Target, the ribosomal protein S18 acetylase RimI from Pseudomonadota: MLRPARPADAQAVASLLIAARRTWLPYAPSPHSDDAVHGWVQHVLLPDGGVSVWEADGQIVGVLATAQDEAGGWIEQLYLLPGHAGQGIGSQLLAHAHATLPRPVQLYTFQQNDGARRFYERHGYQAVQFRDGSDNEEHCPDVLYRWPG

Starting binder: HLRAKEEAKRLIREAAAAPDGDAAMELMIEVDRILEENGLEEDPEFKAIHQEMADVINQYFSKRR

In silico complex, binder last:
């Protein structure tokens, strides 16, 4: 079930982001400790707004963070727990983003993340810029995707 | 209250010069603790202090991933 994130969700959201990134993105390790990620979720990510969670059986198993600016909508975070990938949850989170964000909708993902890239391309996103990673905290090559609507 | 606000602002400036995101976050958590301990959550200047905290943290933590 999709719902807005609440301040009380901070630990569960942070734990999900840490676990998902360790599982799916071992080639792009975070430069931040787990405690710093928890602090960031509590003090920055959730208070800024635009965060939704997917709850199943009382557990947060998916996180969507969105924002918008003059260029349109942004998907800032879209992660699922490893045991919940492939159940259509990602597509439903993406549909929610498309229903609530201005167009175009953009995001960055890592060039090595074949799964995410196939997922976004299947949903009509096009790769528009490849970067060598010098601009991101993981120092890992990434790609900008755009969905024109 | 004035001393607590001045200390919080000082810590934010220190966080902006921190060597990494972990160090910056530790200072930001201390700012939050100072504000809470002194009952400053509702202070008119608190919004400005909190926004400055967020701006500093955004130098270290990318939201777009």
């Amino acid at each position: 079930m999709l719902r807005p994130a609440r301040p009380a969700d901070a630990q569960a959201v942070a734990s999900l982001l840490i676990a998902a990134r360790r599982t799916w993105l071992p080639y792009a390790p975070s430069p931040h400790s787990d405690d710093a990620v928890h602090g960031w979720v509590q003090h920055v990510l959730l208070p800024d707004g635009g965060v939704s969670v997917w709850e199943a059986d009382g557990q947060i198993v998916g996180v969507l963070a969105t924002a918008q600016d003059e260029a349109g909508g942004w998907i800032e975070q879209l992660y699922l727990l490893p045991g919940h990938a492939g159940q259509g949850i990602g597509s439903q989170l993406l549909a929610h983003a498309h229903a609530t964000l201005p167009r175009p909708v953009q995001l960055y993902t890592f060039q090595q993340n074949d799964g995410a890239r196939r997922f976004y391309e299947r949903h009509g996103y096009q790769a528009v810029q490849f970067r060598d990673g010098s601009d991101n905290e993981e120092h890992c090559p990434d790609v900008l995707y755009r969905w024109p609507g | 209250h004035l001393r607590a606000k001045e200390e919080a602002k000082r810590l934010i400036r220190e966080a902006a010069a921190a060597p990494d995101g972990d160090a910056a976050m530790e200072l930001m958590i201390e700012v939050d603790r100072i504000l809470e301990e002194n009952g400053l959550e509702e202070d008119p200047e608190f919004k400005a202090i909190h926004q400055e905290m967020a701006d500093v943290i955004n130098q270290y933590f990318s939201k777009r991933r």

Every structure and every verdict on binding below came from computation, and none from experiment.

## Mutant 1: D22->M and F61->A

Binder D22, in helix 2, became methionine, and F61, in the C-terminal loop, became alanine. The parent, here the starting binder, could not be placed reliably on the target, so neither residue had known contacts. As far as binding went, the pair was predicted to be detrimental. The mutant's placement was also uncertain, and the losses of a charge and an aromatic ring could not be weighed separately.

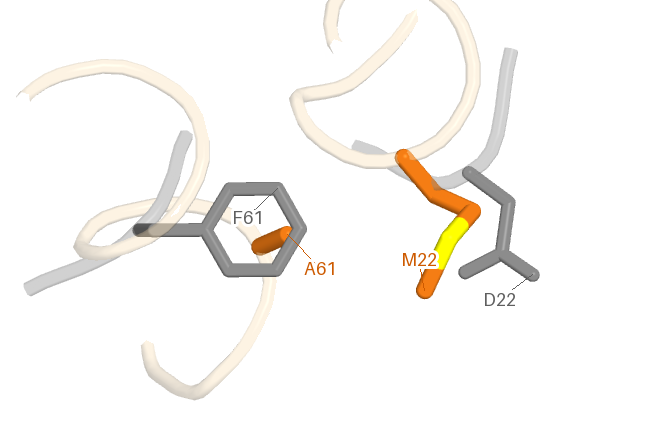
D22->M and F61->A, with the parent overlaid on the mutant's pose, old side chains in gray and new in orange; target residues, blue in the close-ups, were too distant to draw here. These views use one predicted model apiece and draw its polar contacts as dashes; the discussion ignores those that don't recur across predictions.

## Mutant 2: R64->Q

R64, the binder's penultimate residue, had no dependable partner in the parent. Glutamine was modeled in its place and appeared to impair binding. It kept hydrogen-bonding ability but gave up the positive charge, although without a trustworthy pose no particular interaction could be blamed.

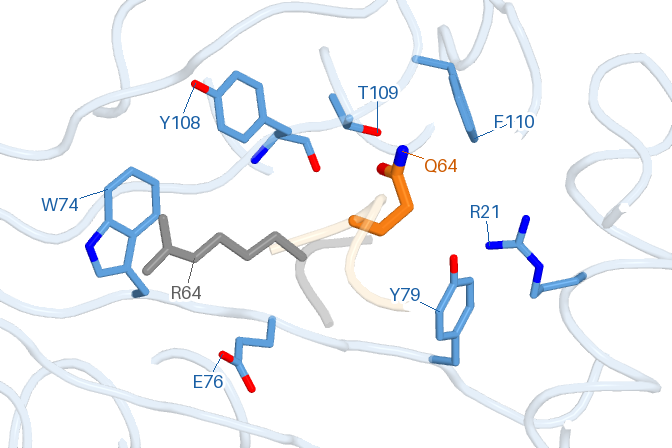
R64->Q, with target residues including W74, E76 and Y108.

## Mutant 3: N58->A and F61->Y

This mutant shortened N58 in binder helix 3 and added a hydroxyl to the ring of F61, both residues with unresolved contacts. Carrying the two changes, the binder was predicted to interact with the target more weakly than the parent did. It still had no settled pose. Preserving a ring at 61 was not enough in this pairing, but either change could have been responsible.

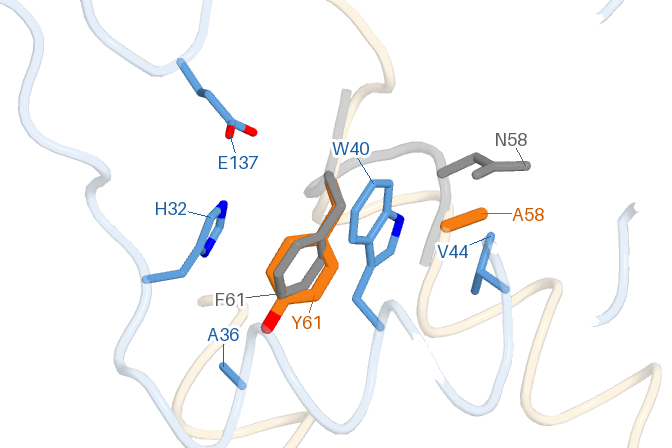
N58->A and F61->Y, with target H32, A36, W40, V44 and E137.

## Mutant 4: D22->L

Binder D22, whose partners were unknown, was changed on its own to leucine. For binding, the change was computed to be unfavorable, and the complex stayed ill defined. Both hydrophobic replacements at 22 had now appeared in poorer mutants, hinting that a small polar side chain suited the position.

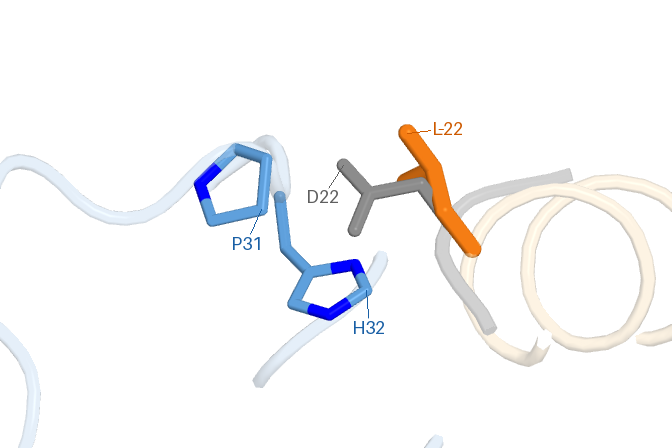
D22->L, with the parent overlaid on the mutant's pose and target P31 and H32 shown.

## Mutant 5: F61->N and S62->H

Neighboring residues in the binder's tail, neither with established contacts, became asparagine and histidine. The modeled pair appeared to weaken binding. A hydrophobic ring was lost at 61 and bulk was added at 62, but the mutant docked too uncertainly to show which mattered.

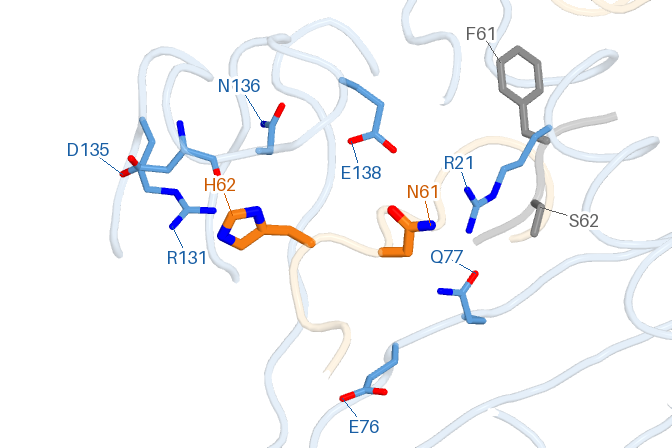
F61->N and S62->H, with the parent overlaid on the mutant's pose, near target residues including R21, E76, Q77 and E138.

## Mutant 6: Y60->F and R64->K

Binder Y60, at the end of helix 3, lost its hydroxyl, and R64 became lysine. No contacts could be assigned to either in the parent. With these conservative changes, the predicted interaction was weaker than the parent's. Ring and charge were both retained, so the hydroxyl or arginine's guanidinium group may have mattered, but there was no credible pose to check this against.

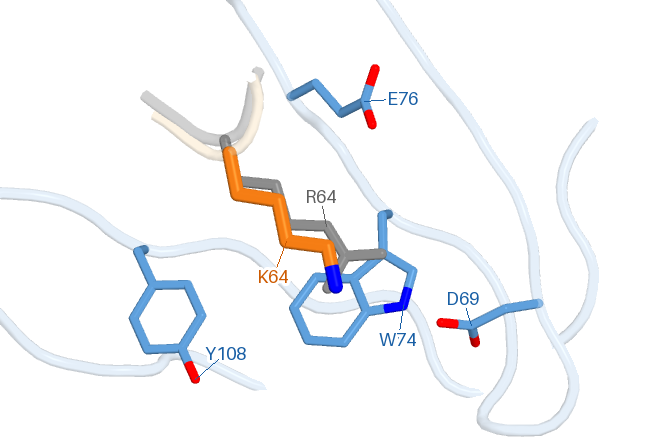
R64->K, with target D69, W74, E76 and Y108.

## Mutant 7: R64->P

Binder R64, still without a defined partner, became proline. In terms of predicted binding, this was detrimental, and no reliable pose emerged. Proline removed the charge and a backbone NH while restricting the tail. Glutamine, lysine and proline had all featured in poorer mutants, which suggested a preference for arginine itself.

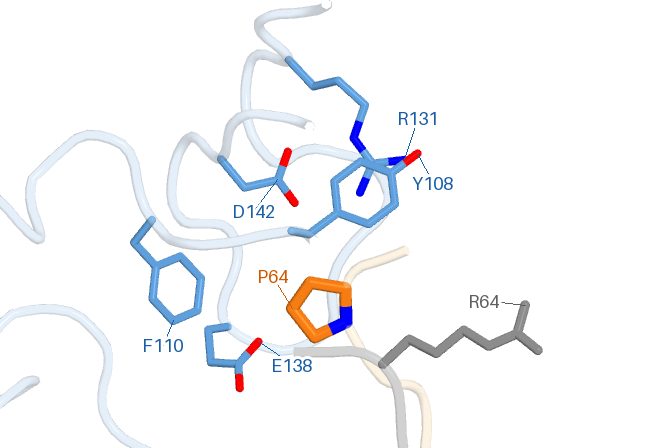
R64->P, with the parent overlaid on the mutant's pose, near target Y108, F110, R131, E138 and D142.

## Mutant 8: F61->M

Binder F61, its contacts still undetermined, was replaced by methionine alone. In the model, this appeared to impair binding. The placement remained doubtful, but the result suggested that a flexible hydrophobic chain could not stand in for the flat ring.

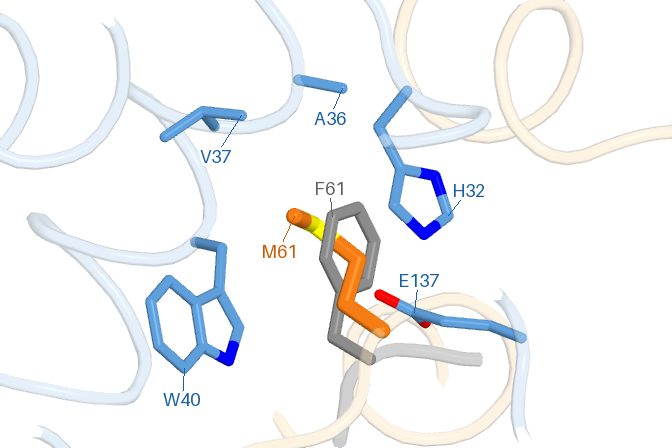
F61->M, with target H32, A36, V37, W40 and E137.

## Mutant 9: F61->H

The same unplaced phenylalanine was exchanged for histidine, a smaller and more polar ring. The resulting binder was expected to hold the target less well than the parent, and it too lacked a dependable pose. Every mutant altered at 61 had fared worse, consistent with a need for a large, nonpolar aromatic side chain.

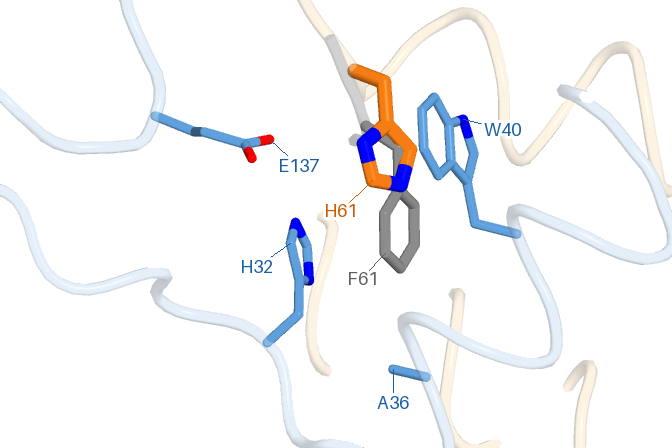
F61->H, with target H32, A36, W40 and E137.

## Mutant 10: I29->L

I29, in binder helix 2, had no assignable contacts and became its isomer leucine. Where binding was concerned, the change was predicted to be harmful. It altered branching while preserving size and hydrophobicity, and the uncertain complex offered no explanation.

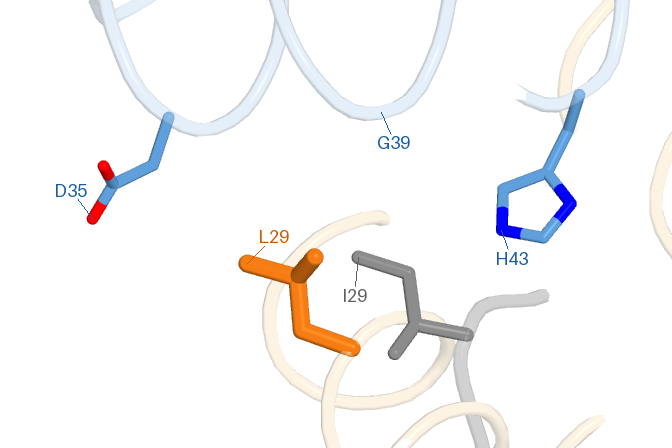
I29->L, with target D35, G39 and H43.

## Mutant 11: Q51->K

Q51, in binder helix 3, likewise had no known partner. Lysine was modeled there and appeared to enhance binding greatly, so this mutant became the parent.

The binder now had a defined pose, yet K51 made no consistent contact with the target, and direct contacts did not explain the gain. The added positive charge may have favored the approach of an acidic binder to acidic target residues, or steadied the binder's own helix.

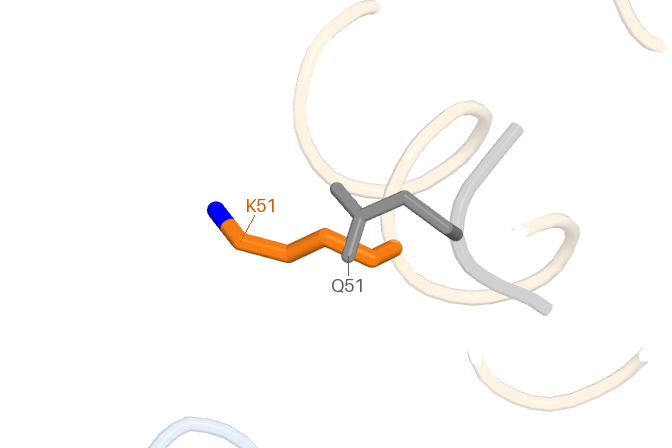
Q51->K, with no target residue near enough to draw.

## Mutant 12: K63->R

In the new parent, K63 in the binder's tail lay against target W40 and E76, formed salt bridges with D48 and E76, and hydrogen-bonded through its backbone to Q77. With arginine there, the predicted interaction roughly matched the parent's, and the change was not kept.

R63 retained the salt bridges and backbone bond, and packed against D48 and E76 while leaving W40. This acidic patch seemed to accept either long, positively charged side chain.

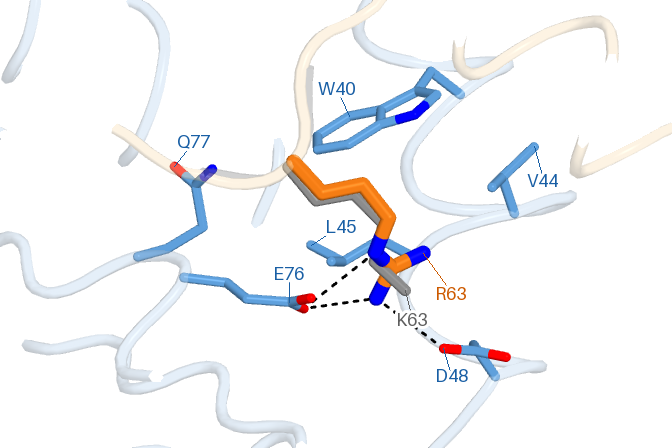
K63->R, with target residues including W40, D48, E76 and Q77.

## Mutant 13: S62->G and K63->R

Binder S62, whose backbone hydrogen-bonded to target E137, became glycine, and K63, the partner of W40, D48, E76 and Q77, became arginine. For binding, the combination was predicted to be about neutral, and the parent stayed.

G62 kept the bond to E137, and R63 reproduced the lysine's contacts, this time including W40. The serine side chain was probably dispensable because the contact ran through the main chain.

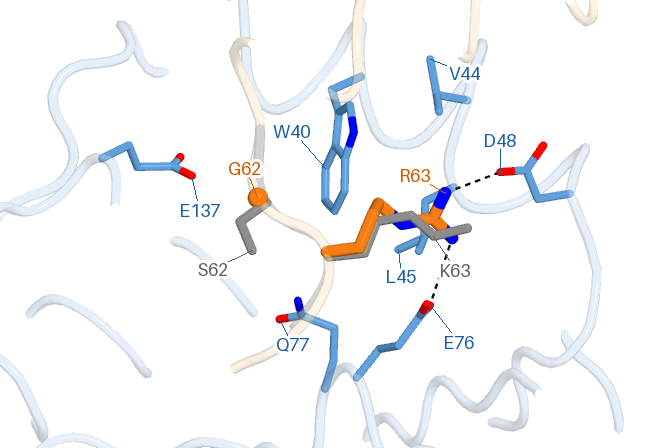
S62->G and K63->R, with target residues including W40, D48, E76, Q77 and E137.

## Mutant 14: A8->L and K63->R

A8, in binder helix 1, made no lasting target contact. Leucine was modeled there together with arginine at K63, beside target D48 and E76, and the pair appeared to leave binding essentially unaffected. Neither change was retained.

L8 also stayed off the interface, and R63 kept the salt bridges. The extra hydrophobic bulk apparently had nothing on the target to act on.

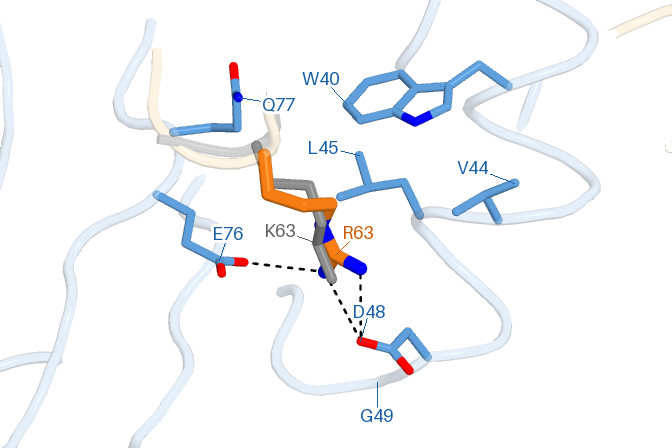
K63->R in the mutant also carrying A8->L, with target residues including W40, D48, E76 and Q77.

## Mutant 15: L27->P and K63->R

L27, within binder helix 2 and without a regular target partner, became proline, while K63 at the acidic patch again became arginine. This binder's computed interaction was much weaker than the parent's.

R63 held its salt bridges and P27 stayed clear of the target, but binder M25 lost its packing against target H43. Since K63->R alone had been neutral, proline was the likely cause. It cannot donate a helical backbone hydrogen bond and may have distorted the helix that presented M25.

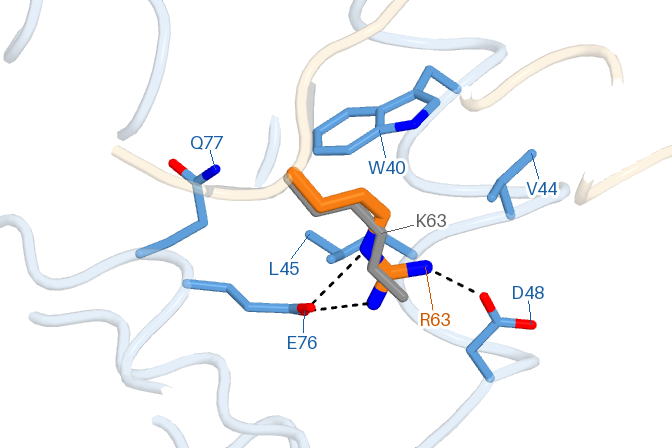
K63->R in the mutant also carrying L27->P, with target residues including W40, D48, E76 and Q77.

## Mutant 16: Y60->K and R64->H

Binder Y60, which made a backbone hydrogen bond to target H32, became lysine. R64, which paired with target D69 and rested on W74, became histidine. As far as binding went, the two changes were predicted to be severely detrimental.

The mutant no longer had a reliable pose. Histidine, shorter and mostly uncharged, would poorly replace an arginine that both formed a salt bridge and lay against an aromatic ring. That fitted the earlier results at 64, although losing the tyrosine could also have contributed.

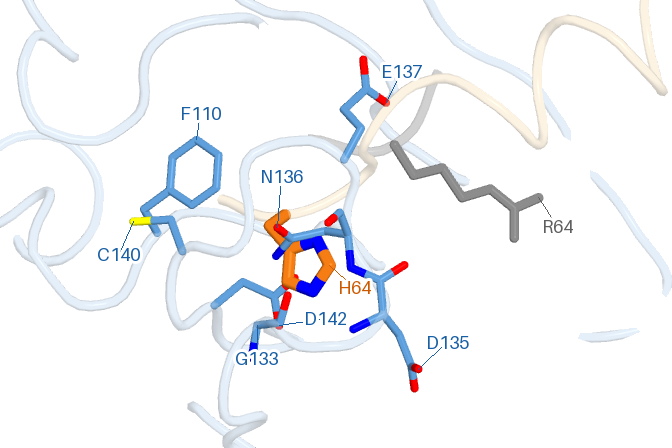
R64->H, with the mutant overlaid on the parent's pose, near target residues including F110, D135, E137 and D142.

## Mutant 17: H50->A and K63->R

H50, in binder helix 3, hydrogen-bonded to the backbone of target H43. Alanine was modeled in its place, along with arginine for the K63 that bridged target D48 and E76. Together they appeared to impair binding sharply.

A50 had no persistent target contact, whereas R63 behaved as it had alone. This pointed to the missing histidine, either for its hydrogen bond or for support that its ring gave the binder's fold.

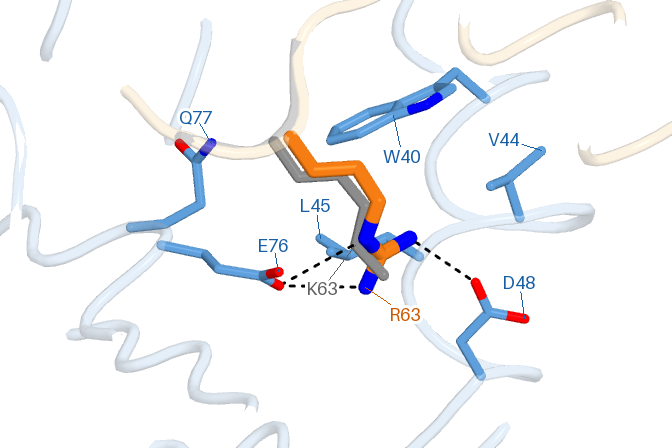
K63->R in the mutant also carrying H50->A, with target residues including W40, D48, E76 and Q77.

## Mutant 18: A54->R and S62->G

A54, in binder helix 3, only grazed target V44 and was changed to arginine. S62, bonded through its backbone to target E137, became glycine. Carrying both, the binder was predicted to interact more strongly than the parent, and it became the new parent.

R54 lay across target V44 and P47 and formed a salt bridge with D48, while G62 kept the bond to E137. Binder N58 gained hydrogen bonds to target W40 and D48. Binder D22 came to pack on target A36 as M25 left it. H50 lost its bond to target H43, so that bond was apparently not essential in this setting.

Arginine plausibly suited the site because its long stem could cover nonpolar residues while its tip reached an acid. S62->G had shown no benefit in mutant 13, making R54 the likelier contributor, but A54->R was never tested alone.

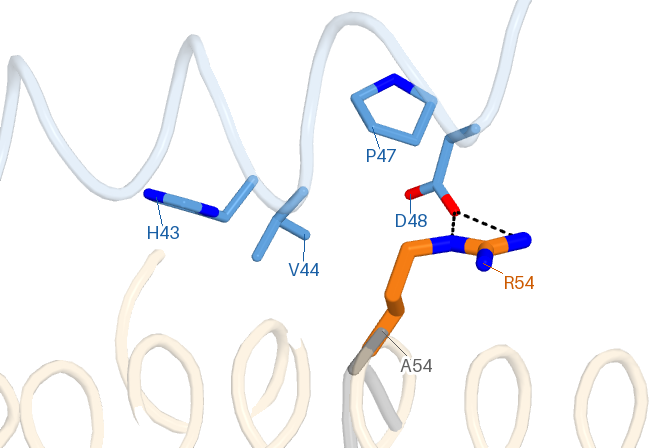
A54->R, with target H43, V44, P47 and D48.

## Mutant 19: L27->P

Binder L27, still not in steady contact with the target, became proline with no accompanying change. The predicted effect on binding was detrimental, and the parent was retained.

P27 had no stable target contact either, and the losses appeared in the distant tail. Binder R64 left target Y108, and R65 lost its salt bridge with target E137, though it also moved away from the like-charged R21. As in mutant 15, a disturbed helix 2 may have shifted how the binder sat.

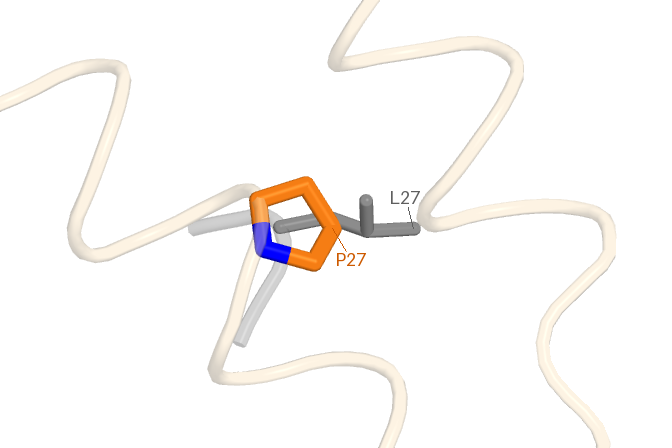
L27->P, with no target residue within drawing distance.

## The best design

Mutant 18 was the best overall, carrying Q51->K, A54->R and S62->G. It was predicted to bind far better than the starting binder and had a confidently modeled interface.

Its sequence: HLRAKEEAKRLIREAAAAPDGDAAMELMIEVDRILEENGLEEDPEFKAIHKEMRDVINQYFGKRR

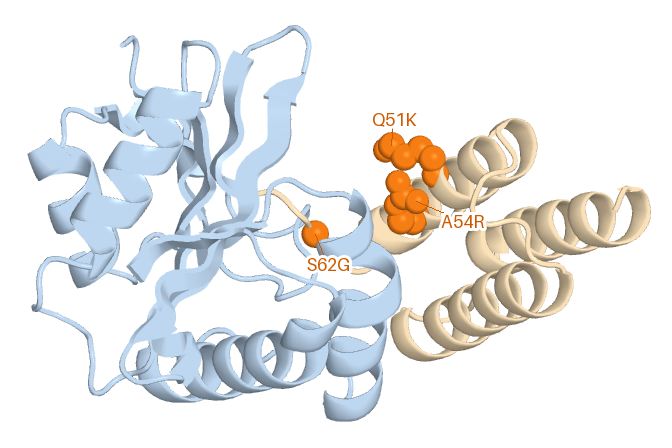
The whole complex, with the target in pale blue, the binder in pale orange and the side chains that differed from the start as orange spheres.

## What the predictions favored

The predictions favored two binder helices covering the target's helical surface from A36 to D48. From binder helix 2, hydrophobic M25, M28 and I29 packed around target H43, with M25 also reaching G39 and W40, and M28 reaching V44. Small acidic residues flanked them, binder D22 hydrogen-bonding to target S33 and D32 to target H43. From helix 3, I57 covered target V44, polar N58 bonded to W40 and D48, and the long, basic R54 spanned V44, P47 and D48. Phenylalanine was preferred at binder 61, against target H32, A36 and W40. Several of these roles rested on the modeled pose alone.

The favored tail was basic, with backbone groups available for hydrogen bonds: binder Y60 to target H32, G62 to E137 and R65 to E76. Position 62 tolerated serine or glycine, and 63 took lysine or arginine beside target E76. Arginine was preferred at 64, against target W74 and Y108. Binder R65 formed salt bridges with target E137 and E138, despite sitting near the positive R21.

The models also favored lysine at binder 51, although it had no steady target contact. They argued against proline within helix 2, hydrophobic replacements for D22, leucine at 29, alanine at 50, and replacing F61 or R64, with the caveat that many of those comparisons involved uncertain poses or paired changes.